# Tuning a minibinder against a Calx-beta domain

An arginine stood near the start of the target chain, offering both a positive charge and a long side chain to lean against. The target was a Calx-beta domain-containing protein from Hyphomicrobiales, and the binder was a 63-residue minibinder. All structures and binding effects here were computed, and none was measured.

Target sequence: MSRSAVFVVTLSKASTQTVTVAYTTAPGTAVAPSDFTAESGTLTFLPGQTTKQIMVPVRDTLPGTVDEEFTVVLSAPTNATLATSSAPCTIPGEDALSGPVVSINNVSVPNP

Starting binder: MRVYLYQVEEDGKSYLEFYDEDTGKIVRARIDNPDIDLNEVYRVVREEFGTDDIPNLPFKNLQ

Co-folded model of the target and the binder:
């Protein structure tokens, strides 16, 4: 089993220029490498693109009952300005993962 | 941010997992079926969590 946190980075309006923005993970109560894999890089929005994602592998191997958190920090934008420079991600603790789960299974014609 | 998004791979299956930190609710949708309707997935998530503030995944990154 593997789990990756997904951060969605959105431009408020499409640009006619290429937009770039740097990103990096930053520890909080969750730390790398034990709770997540540290990631860094650059998102590139070609003209007309408004959405990109950052995938951060996370681990829920602790027998703890407490959610832990880390952040993704954005910096050094080109051809854009940052409305928010950081976004948190919570890694669910074992209590959250053992709670009620709504499952959306196949909603189309089943064909095994 | 209140709702978090994860992509989960388990036993050859792929899932999107949404976690509402305020209520502890989790919605999980299996996405390795080509018949899955991601618009319907997001509609159910918004209804279950009672919020429209859900991370929007670009569908084409699921290929």
């Amino acid at each position: 089993m593997s789990r990756s946190a997904v951060f969605v980075v959105t431009l408020s309006k499409a640009s006619t220029q290429t937009v770039t923005v740097a990103y990096t993970t930053a520890p909080g109560t969750a730390v790398a490498p034990s709770d997540f894999t540290a990631e860094s890089g650059t998102l590139t929005f070609l003209p007309g693109q408004t959405t990109k994602q950052i995938m951060v592998p996370v681990r829920d191997t602790l027998p703890g009952t407490v959610d832990e958190e880390f952040t993704v920090v954005l910096s050094a934008p080109t051809n854009a300005t940052l409305a928010t420079s950081s976004a948190p991600c919570t890694i669910p603790g074992e209590d959250a993962l053992s709670g009620p789960v709504v499952s959306i299974n196949n909603v189309s014609v089943p064909n095994p | 941010m209140r709702v978090y998004l994860y992509q989960v791979e388990e036993d050859g299956k792929s899932y999107l997992e949404f976690y509402d930190e305020d209520t502890g609710k989790i919605v999980r949708a299996r996405i390795d079926n080509p018949d899955i309707d991601l618009n319907e997935v997001y509609r159910v998530v918004r209804e279950e969590f009672g919020t429209d503030d859900i991370p929007n995944l670009p569908f084409k990154n699921l290929q």

That arginine, the target's Arg3, formed a salt bridge with binder Glu17. The binder's first strand paired with target Ser2, Ser4 and Val6, and its third with target Val102 and Ile104. The starting design served as the first lead.

## 1. L5G/E48L

Upon L5G/E48L, the complex was predicted to form less readily. Binder Leu5 had shared backbone hydrogen bonds and side-chain contact with target Val6, while Glu48 had rested against target Val102. The mutant could not be placed reliably. Glycine may have loosened the pairing strand, though neither swap was tested alone.

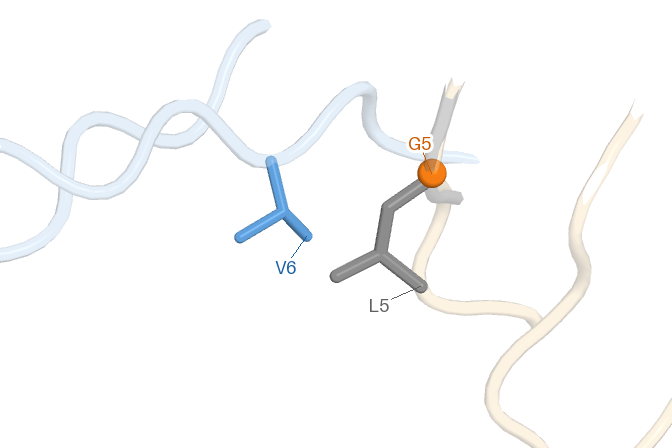
L5G beside target Val6, with the old side chain gray, the new one orange and target residues blue. Here and below, any dashes link polar atoms that lie close in one sampled model; the text goes by what most predictions agree on, which may be fewer bonds.

## 2. M1L/E17Y/L57S

M1L/E17Y/L57S in the binder greatly weakened predicted binding, and no trustworthy arrangement emerged. Binder Met1 had only brushed target Pro88, and Leu57 had grazed target Val6, Val8 and Gln53. Tyrosine could not replace Glu17's salt bridge to target Arg3, a plausible but unproven cause.

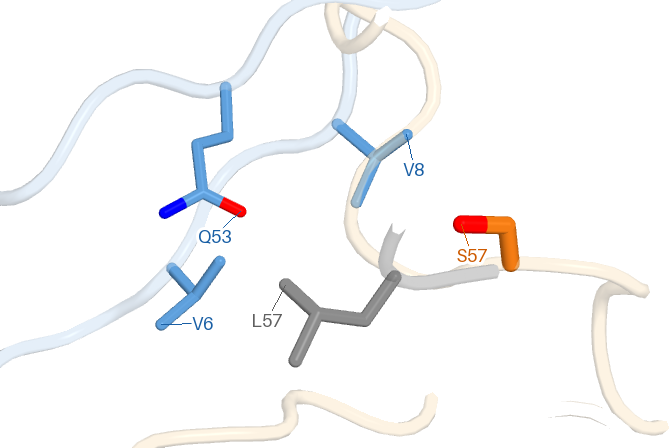
L57S laid onto the earlier design's pose, with target Val6, Val8 and Gln53.

## 3. Y6F/A29R/F59L

Y6F/A29R/F59L yielded a binder expected to grip more firmly than the current lead. Binder Phe6 gave up tyrosine's hydrogen bond to the target Thr90 backbone but added contacts with target Val58 and Cys89. Arg29 only skimmed target Ile104, where alanine had sat snugly.

The binder also repositioned. Phe59 had made no lasting contact, whereas Leu59 nestled among target Val9, Leu11, Val21, Phe45 and Leu82 and bonded through its backbone to Thr10 and Ser12. Burial of leucine in this nonpolar group probably helped. All three swaps were carried forward.

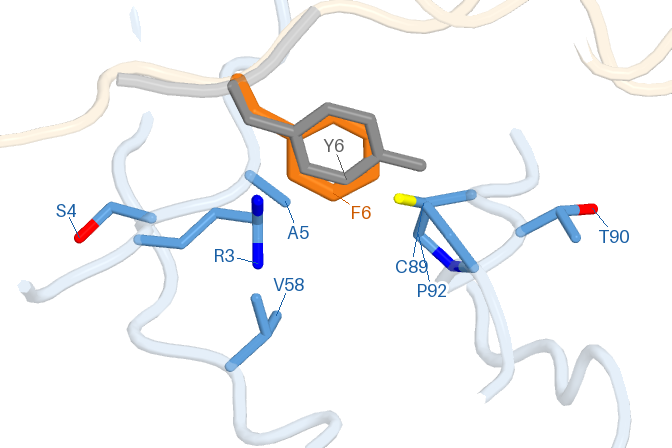
Y6F with target Arg3, Ser4, Ala5, Val58, Cys89, Thr90 and Pro92.

## 4. L57V/P58D

In a word, the prediction for L57V/P58D was neutral. Binder Leu57 had paired with target Val8 and Thr10 and reached Val9, Leu74, Thr84, Ser86 and Ala87. In a shifted arrangement, Val57 touched only target Val8, and Asp58 lost proline's hold on target Ala83. New contacts from binder Leu5, Pro55 and Asn56 may have compensated. The lead was unchanged.

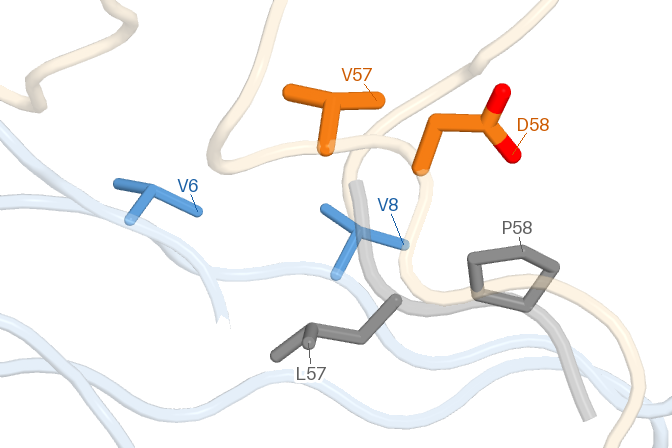
L57V/P58D with target Val6 and Val8, the old binder laid onto the new pose.

## 5. L57P/K60M

Under L57P/K60M, predicted affinity hardly moved. Proline, which lacks a backbone NH, left the pairing at binder position 57 and lay against target Ala87 and Pro88. Position 60, formerly bonded to target Thr81, took over: Met60 paired with target Val8 and Thr10 and contacted Val9, Val72 and Leu74. The strand had apparently slid, letting another hydrophobic residue do Leu57's job. Neither swap was kept.

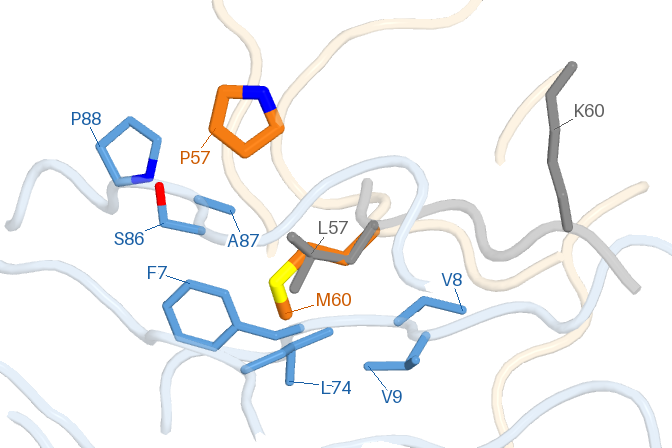
K60M/L57P with target Phe7, Val8, Val9, Leu74, Ser86, Ala87 and Pro88, the old binder laid onto the new pose.

## 6. F6Y/R29S/L59Y

Upon F6Y/R29S/L59Y, the modelled complex formed less readily. Binder Tyr6 recovered its bond to target Thr90 and Ser29 settled against target Ile104, but Tyr59 made no persistent contact. Like phenylalanine before it, this ring stayed out of the nonpolar pocket, suggesting that leucine's shape fitted better. The binder moved and lost its backbone bonds to target Gln53.

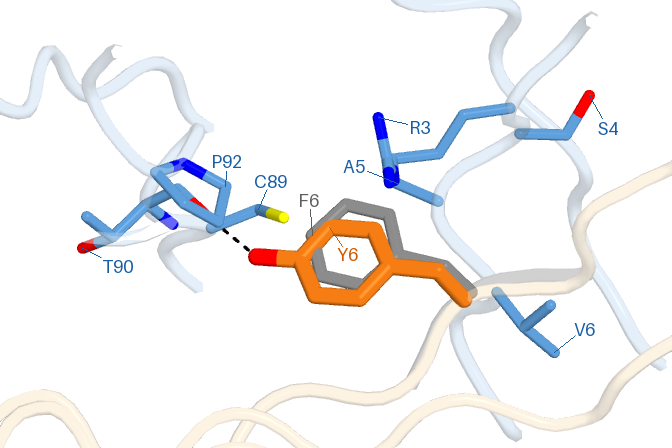
F6Y with target Arg3, Ser4, Ala5, Val6, Cys89, Thr90 and Pro92.

## 7. F6D/E10Y

F6D/E10Y in the binder sharply weakened computed binding, leaving no dependable model of the complex. Binder Glu10 had touched target Met1, while Phe6 had lain among target Arg3, Ala5, Val58, Cys89 and Pro92. Burying a short, charged aspartate in that mostly nonpolar patch was probably costly, although Tyr10 may have contributed.

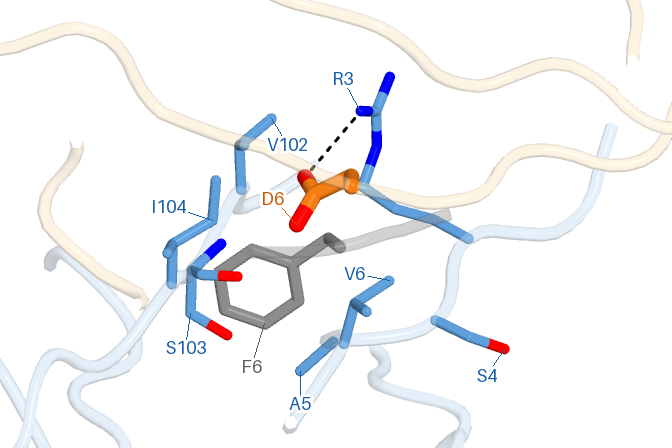
F6D with target Arg3, Ser4, Ala5, Val6, Val102, Ser103 and Ile104.

## 8. E9D/L38Q

E9D/L38Q yielded a binder predicted to hold less firmly than the current lead. Binder Asp9 kept the backbone pairing with target Ser2, and Gln38 still met target Val8. However, the binder shifted, and Leu57 lost its hold on target Val8, Val9 and Thr10. Polar glutamine may have been a poorer partner for valine than leucine was.

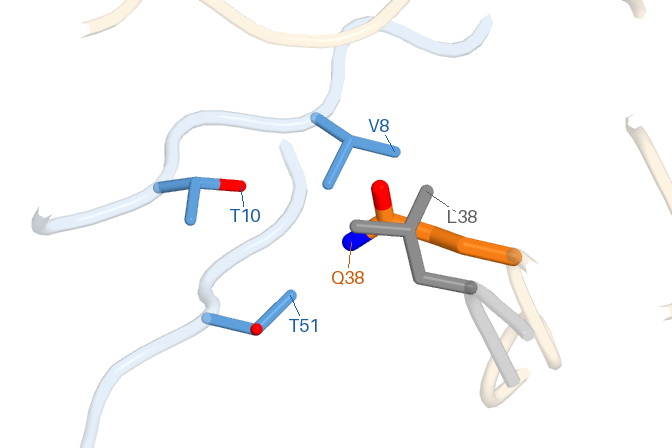
L38Q with target Val8, Thr10 and Thr51.

## 9. E40A/E48I

The one-word forecast for E40A/E48I was worse. Binder position 40 stayed clear of the target, while Ile48 pressed against target Ile104, which glutamate had only grazed. The binder moved, regaining third-strand contacts with Ile104 as Leu57 lost target Val9, Thr10 and Leu74. This looked like an unfavorable trade between two sites.

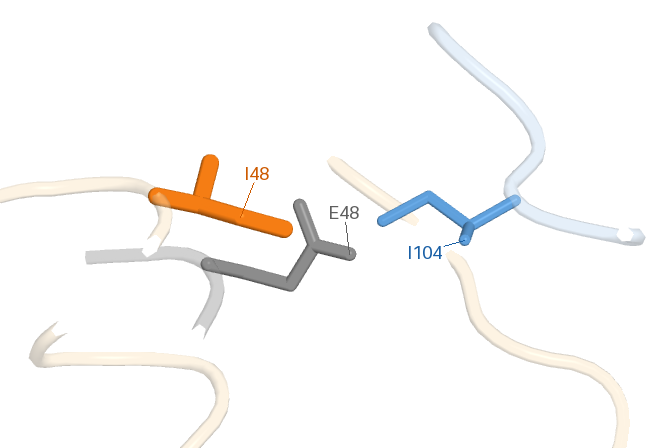
E48I with target Ile104.

## 10. E10Q/P58V

Under E10Q/P58V, predicted affinity rose. Binder Gln10 touched target Met1 just as glutamate had. Val58 extended proline's backbone bonding and side-chain contact from target Ala83 to Thr84, and neighboring Leu57 gained target Val72 and Ser85. Valine favors strands and supplies a backbone NH, making it the likelier contributor. Both swaps entered the lead.

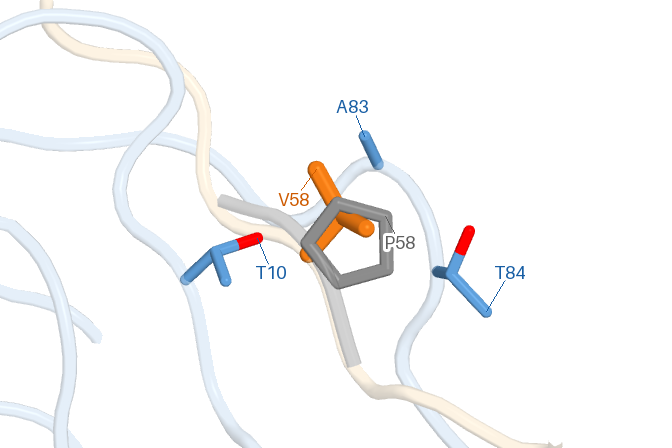
P58V with target Thr10, Ala83 and Thr84.

## 11. F6I/D35Y

Upon F6I/D35Y, the complex was expected to form less readily. Binder Ile6 retained only target Arg3 and Pro92 from the ring's broad footprint. Tyr35 lost aspartate's faint contact with target Gln53, and the flanking binder residues lost their backbone bonds to it. Hydrophobicity alone seemed insufficient at position 6.

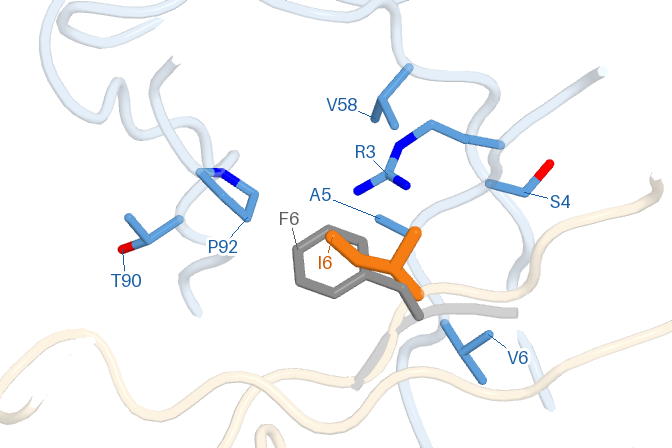
F6I with target Arg3, Ser4, Ala5, Val6, Val58, Thr90 and Pro92.

## 12. R29V/L38V/L59A

R29V/L38V/L59A in the binder weakened predicted binding. Binder Val29 gained target Ile104, but the shorter Val38 scarcely reached target Val8. Ala59 abandoned leucine's contacts with target Leu11, Val21, Phe45, Leu74 and Leu82, and Leu57 lost its pairing as the binder shifted. Alanine was probably too small to anchor the strand.

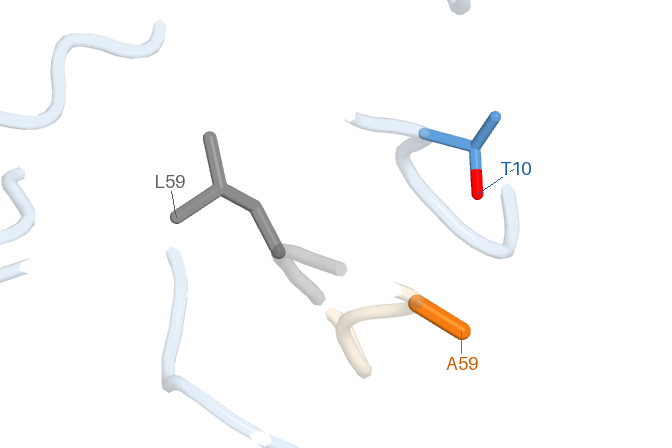
L59A with target Thr10, the old binder laid onto the new pose.

## 13. Q7M/E9D/D35N

Q7M/E9D/D35N yielded a binder modelled to grip about as firmly as the current lead, and it was not kept. Binder Met7 preserved the contacts with target Ser4 and Met55, Asp9 still paired with target Ser2, and Asn35 still brushed target Gln53. Backbone bonds can survive such side-chain changes. Tolerance of E9D here pointed toward L38Q as the liability in mutant 8.

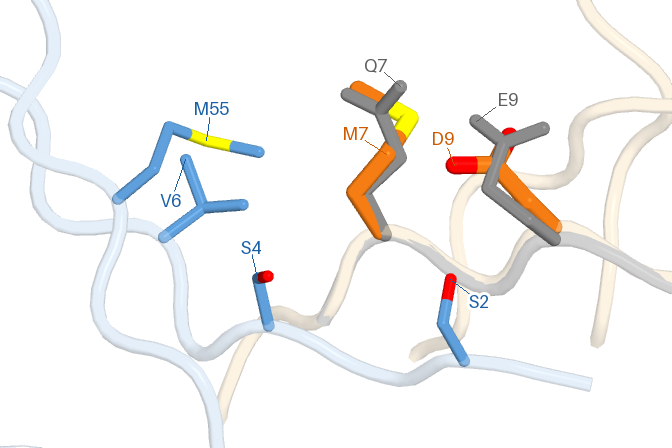
Q7M/E9D with target Ser2, Ser4, Val6 and Met55.

## 14. Q7W/V8D/R28W

Summed up in a word, the prediction for Q7W/V8D/R28W was worse. Binder Trp7 kept glutamine's contacts, and Asp8 formed a salt bridge with target Arg3 but lost valine's contact with target Met1. Trp28 removed a positive charge near Arg3 and reached target Ile104. Binder Ile36 also lost its bond to target Gln53. These mixed changes did not clearly explain the decline.

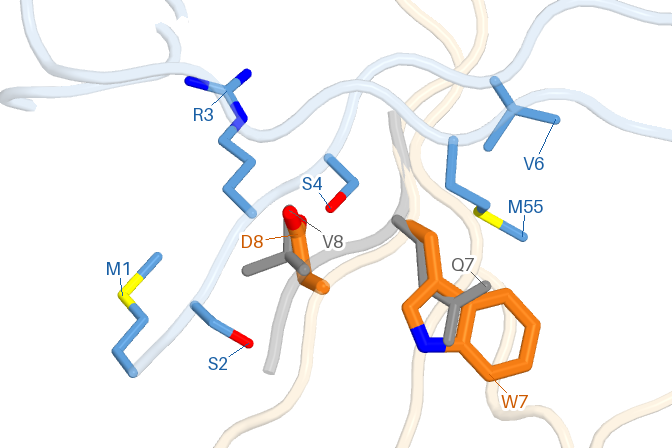
Q7W/V8D with target Met1, Ser2, Arg3, Ser4, Val6 and Met55.

## 15. E21R/I36L/N56H

Under E21R/I36L/N56H, computed affinity moved upward. Binder Arg21 gave up a hydrogen bond to target Thr90 but removed glutamate's negative charge from beside target Asp67. Leu36 kept target Gln53 while releasing Val6. His56 lay against target Val8 and Thr10 and hydrogen-bonded to the latter, where asparagine had made only glancing contacts. Charge relief and the added bond could both have helped, and all three swaps were retained.

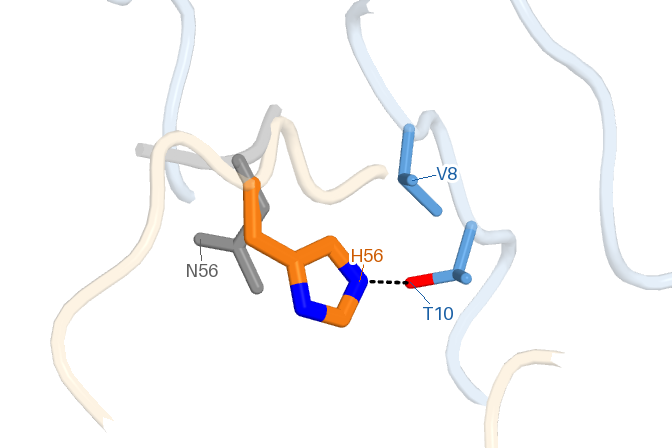
N56H with target Val8 and Thr10.

## 16. K25I/D35Y/K60L

Upon K25I/D35Y/K60L, the complex was predicted to form about as readily, so the lead stood. Binder Ile25 lost a marginal contact with target Val102, and Tyr35 still grazed target Gln53. Leu60 reproduced lysine's backbone bond to target Thr81 and contact with Ala83. Tolerance of D35Y here suggested that F6I had driven the decline in mutant 11.

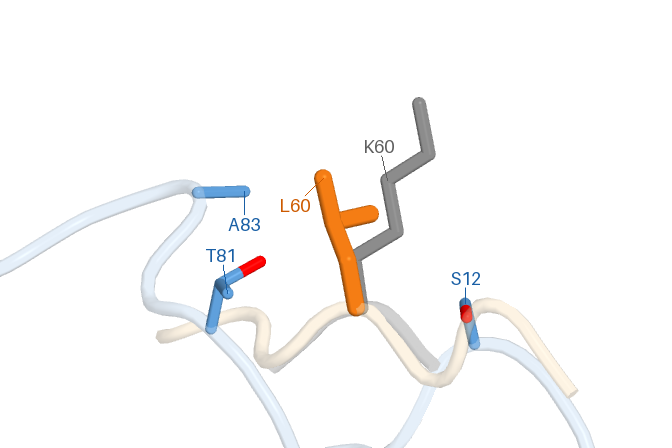
K60L with target Ser12, Thr81 and Ala83.

## 17. L5F/L62V

L5F/L62V in the binder weakened modelled binding. Binder Phe5 kept its backbone pairing and added side-chain contacts with target Val6 and Val8, while Val62 touched target Asn79 and Ala80 as leucine had. Binder Leu57 and Val58 lost contact with target Ser85 and Thr84, respectively, though other contacts appeared nearby. The contacts gave no clear reason for the result.

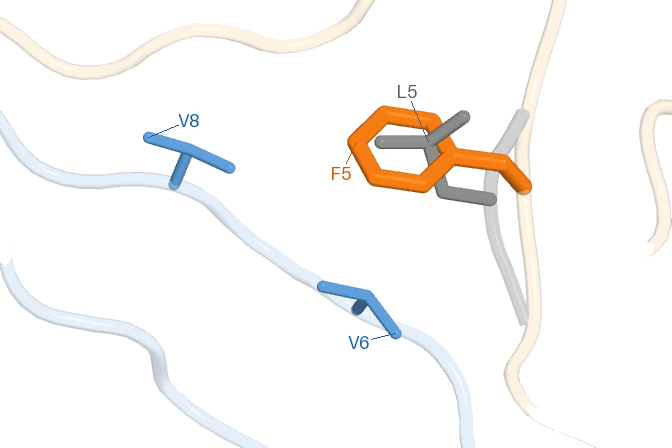
L5F with target Val6 and Val8.

## What the target wanted

The best design was mutant 15, predicted with a confident interface to bind far better than the start. It carried Y6F/E10Q/E21R/A29R/I36L/N56H/P58V/F59L.

Final binder: MRVYLFQVEQDGKSYLEFYDRDTGKIVRRRIDNPDLDLNEVYRVVREEFGTDDIPHLVLKNLQ

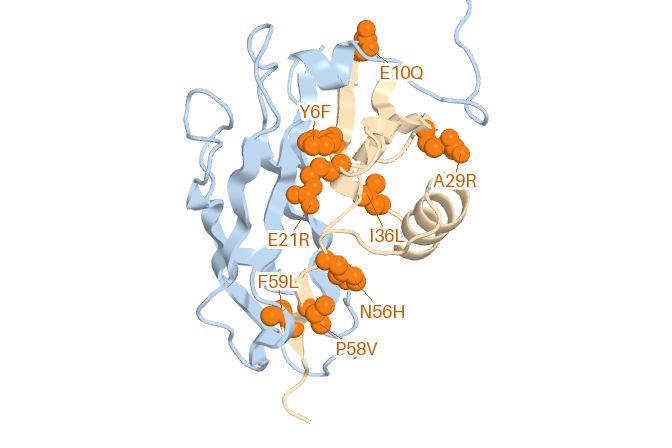
The final complex, with the target pale blue, the binder pale orange and side chains that differ from the start as orange spheres.

The predictions favored two stretches of strand pairing. In the first, binder residues 5, 7 and 9 bonded to target Val6, Ser4 and Ser2, with Phe6 covering the patch around target Cys89 and Pro92. In the second, binder residues 57 to 60 bonded to target Val8, Thr10 and Ser12 on one side and Thr81, Ala83 and Thr84 on the other. That stretch did best with leucine at 59 in the nonpolar pocket, valine at 58 and histidine at 56. Leu57 supplied hydrophobic contact but proved replaceable when the binder rearranged.

Around these stretches, the predictions favored keeping binder Glu17 against target Arg3 and Leu38 against target Val8, with no acid at binder position 21 near target Asp67. Binder positions 9, 35 and 60 tolerated the changes tried in at least one combination. They argued against aspartate or isoleucine at 6, an aromatic ring or alanine at 59, glycine or phenylalanine at 5, and pursuing target Ile104 at the expense of the second stretch. Because swaps always came in groups, each of these preferences remained an inference.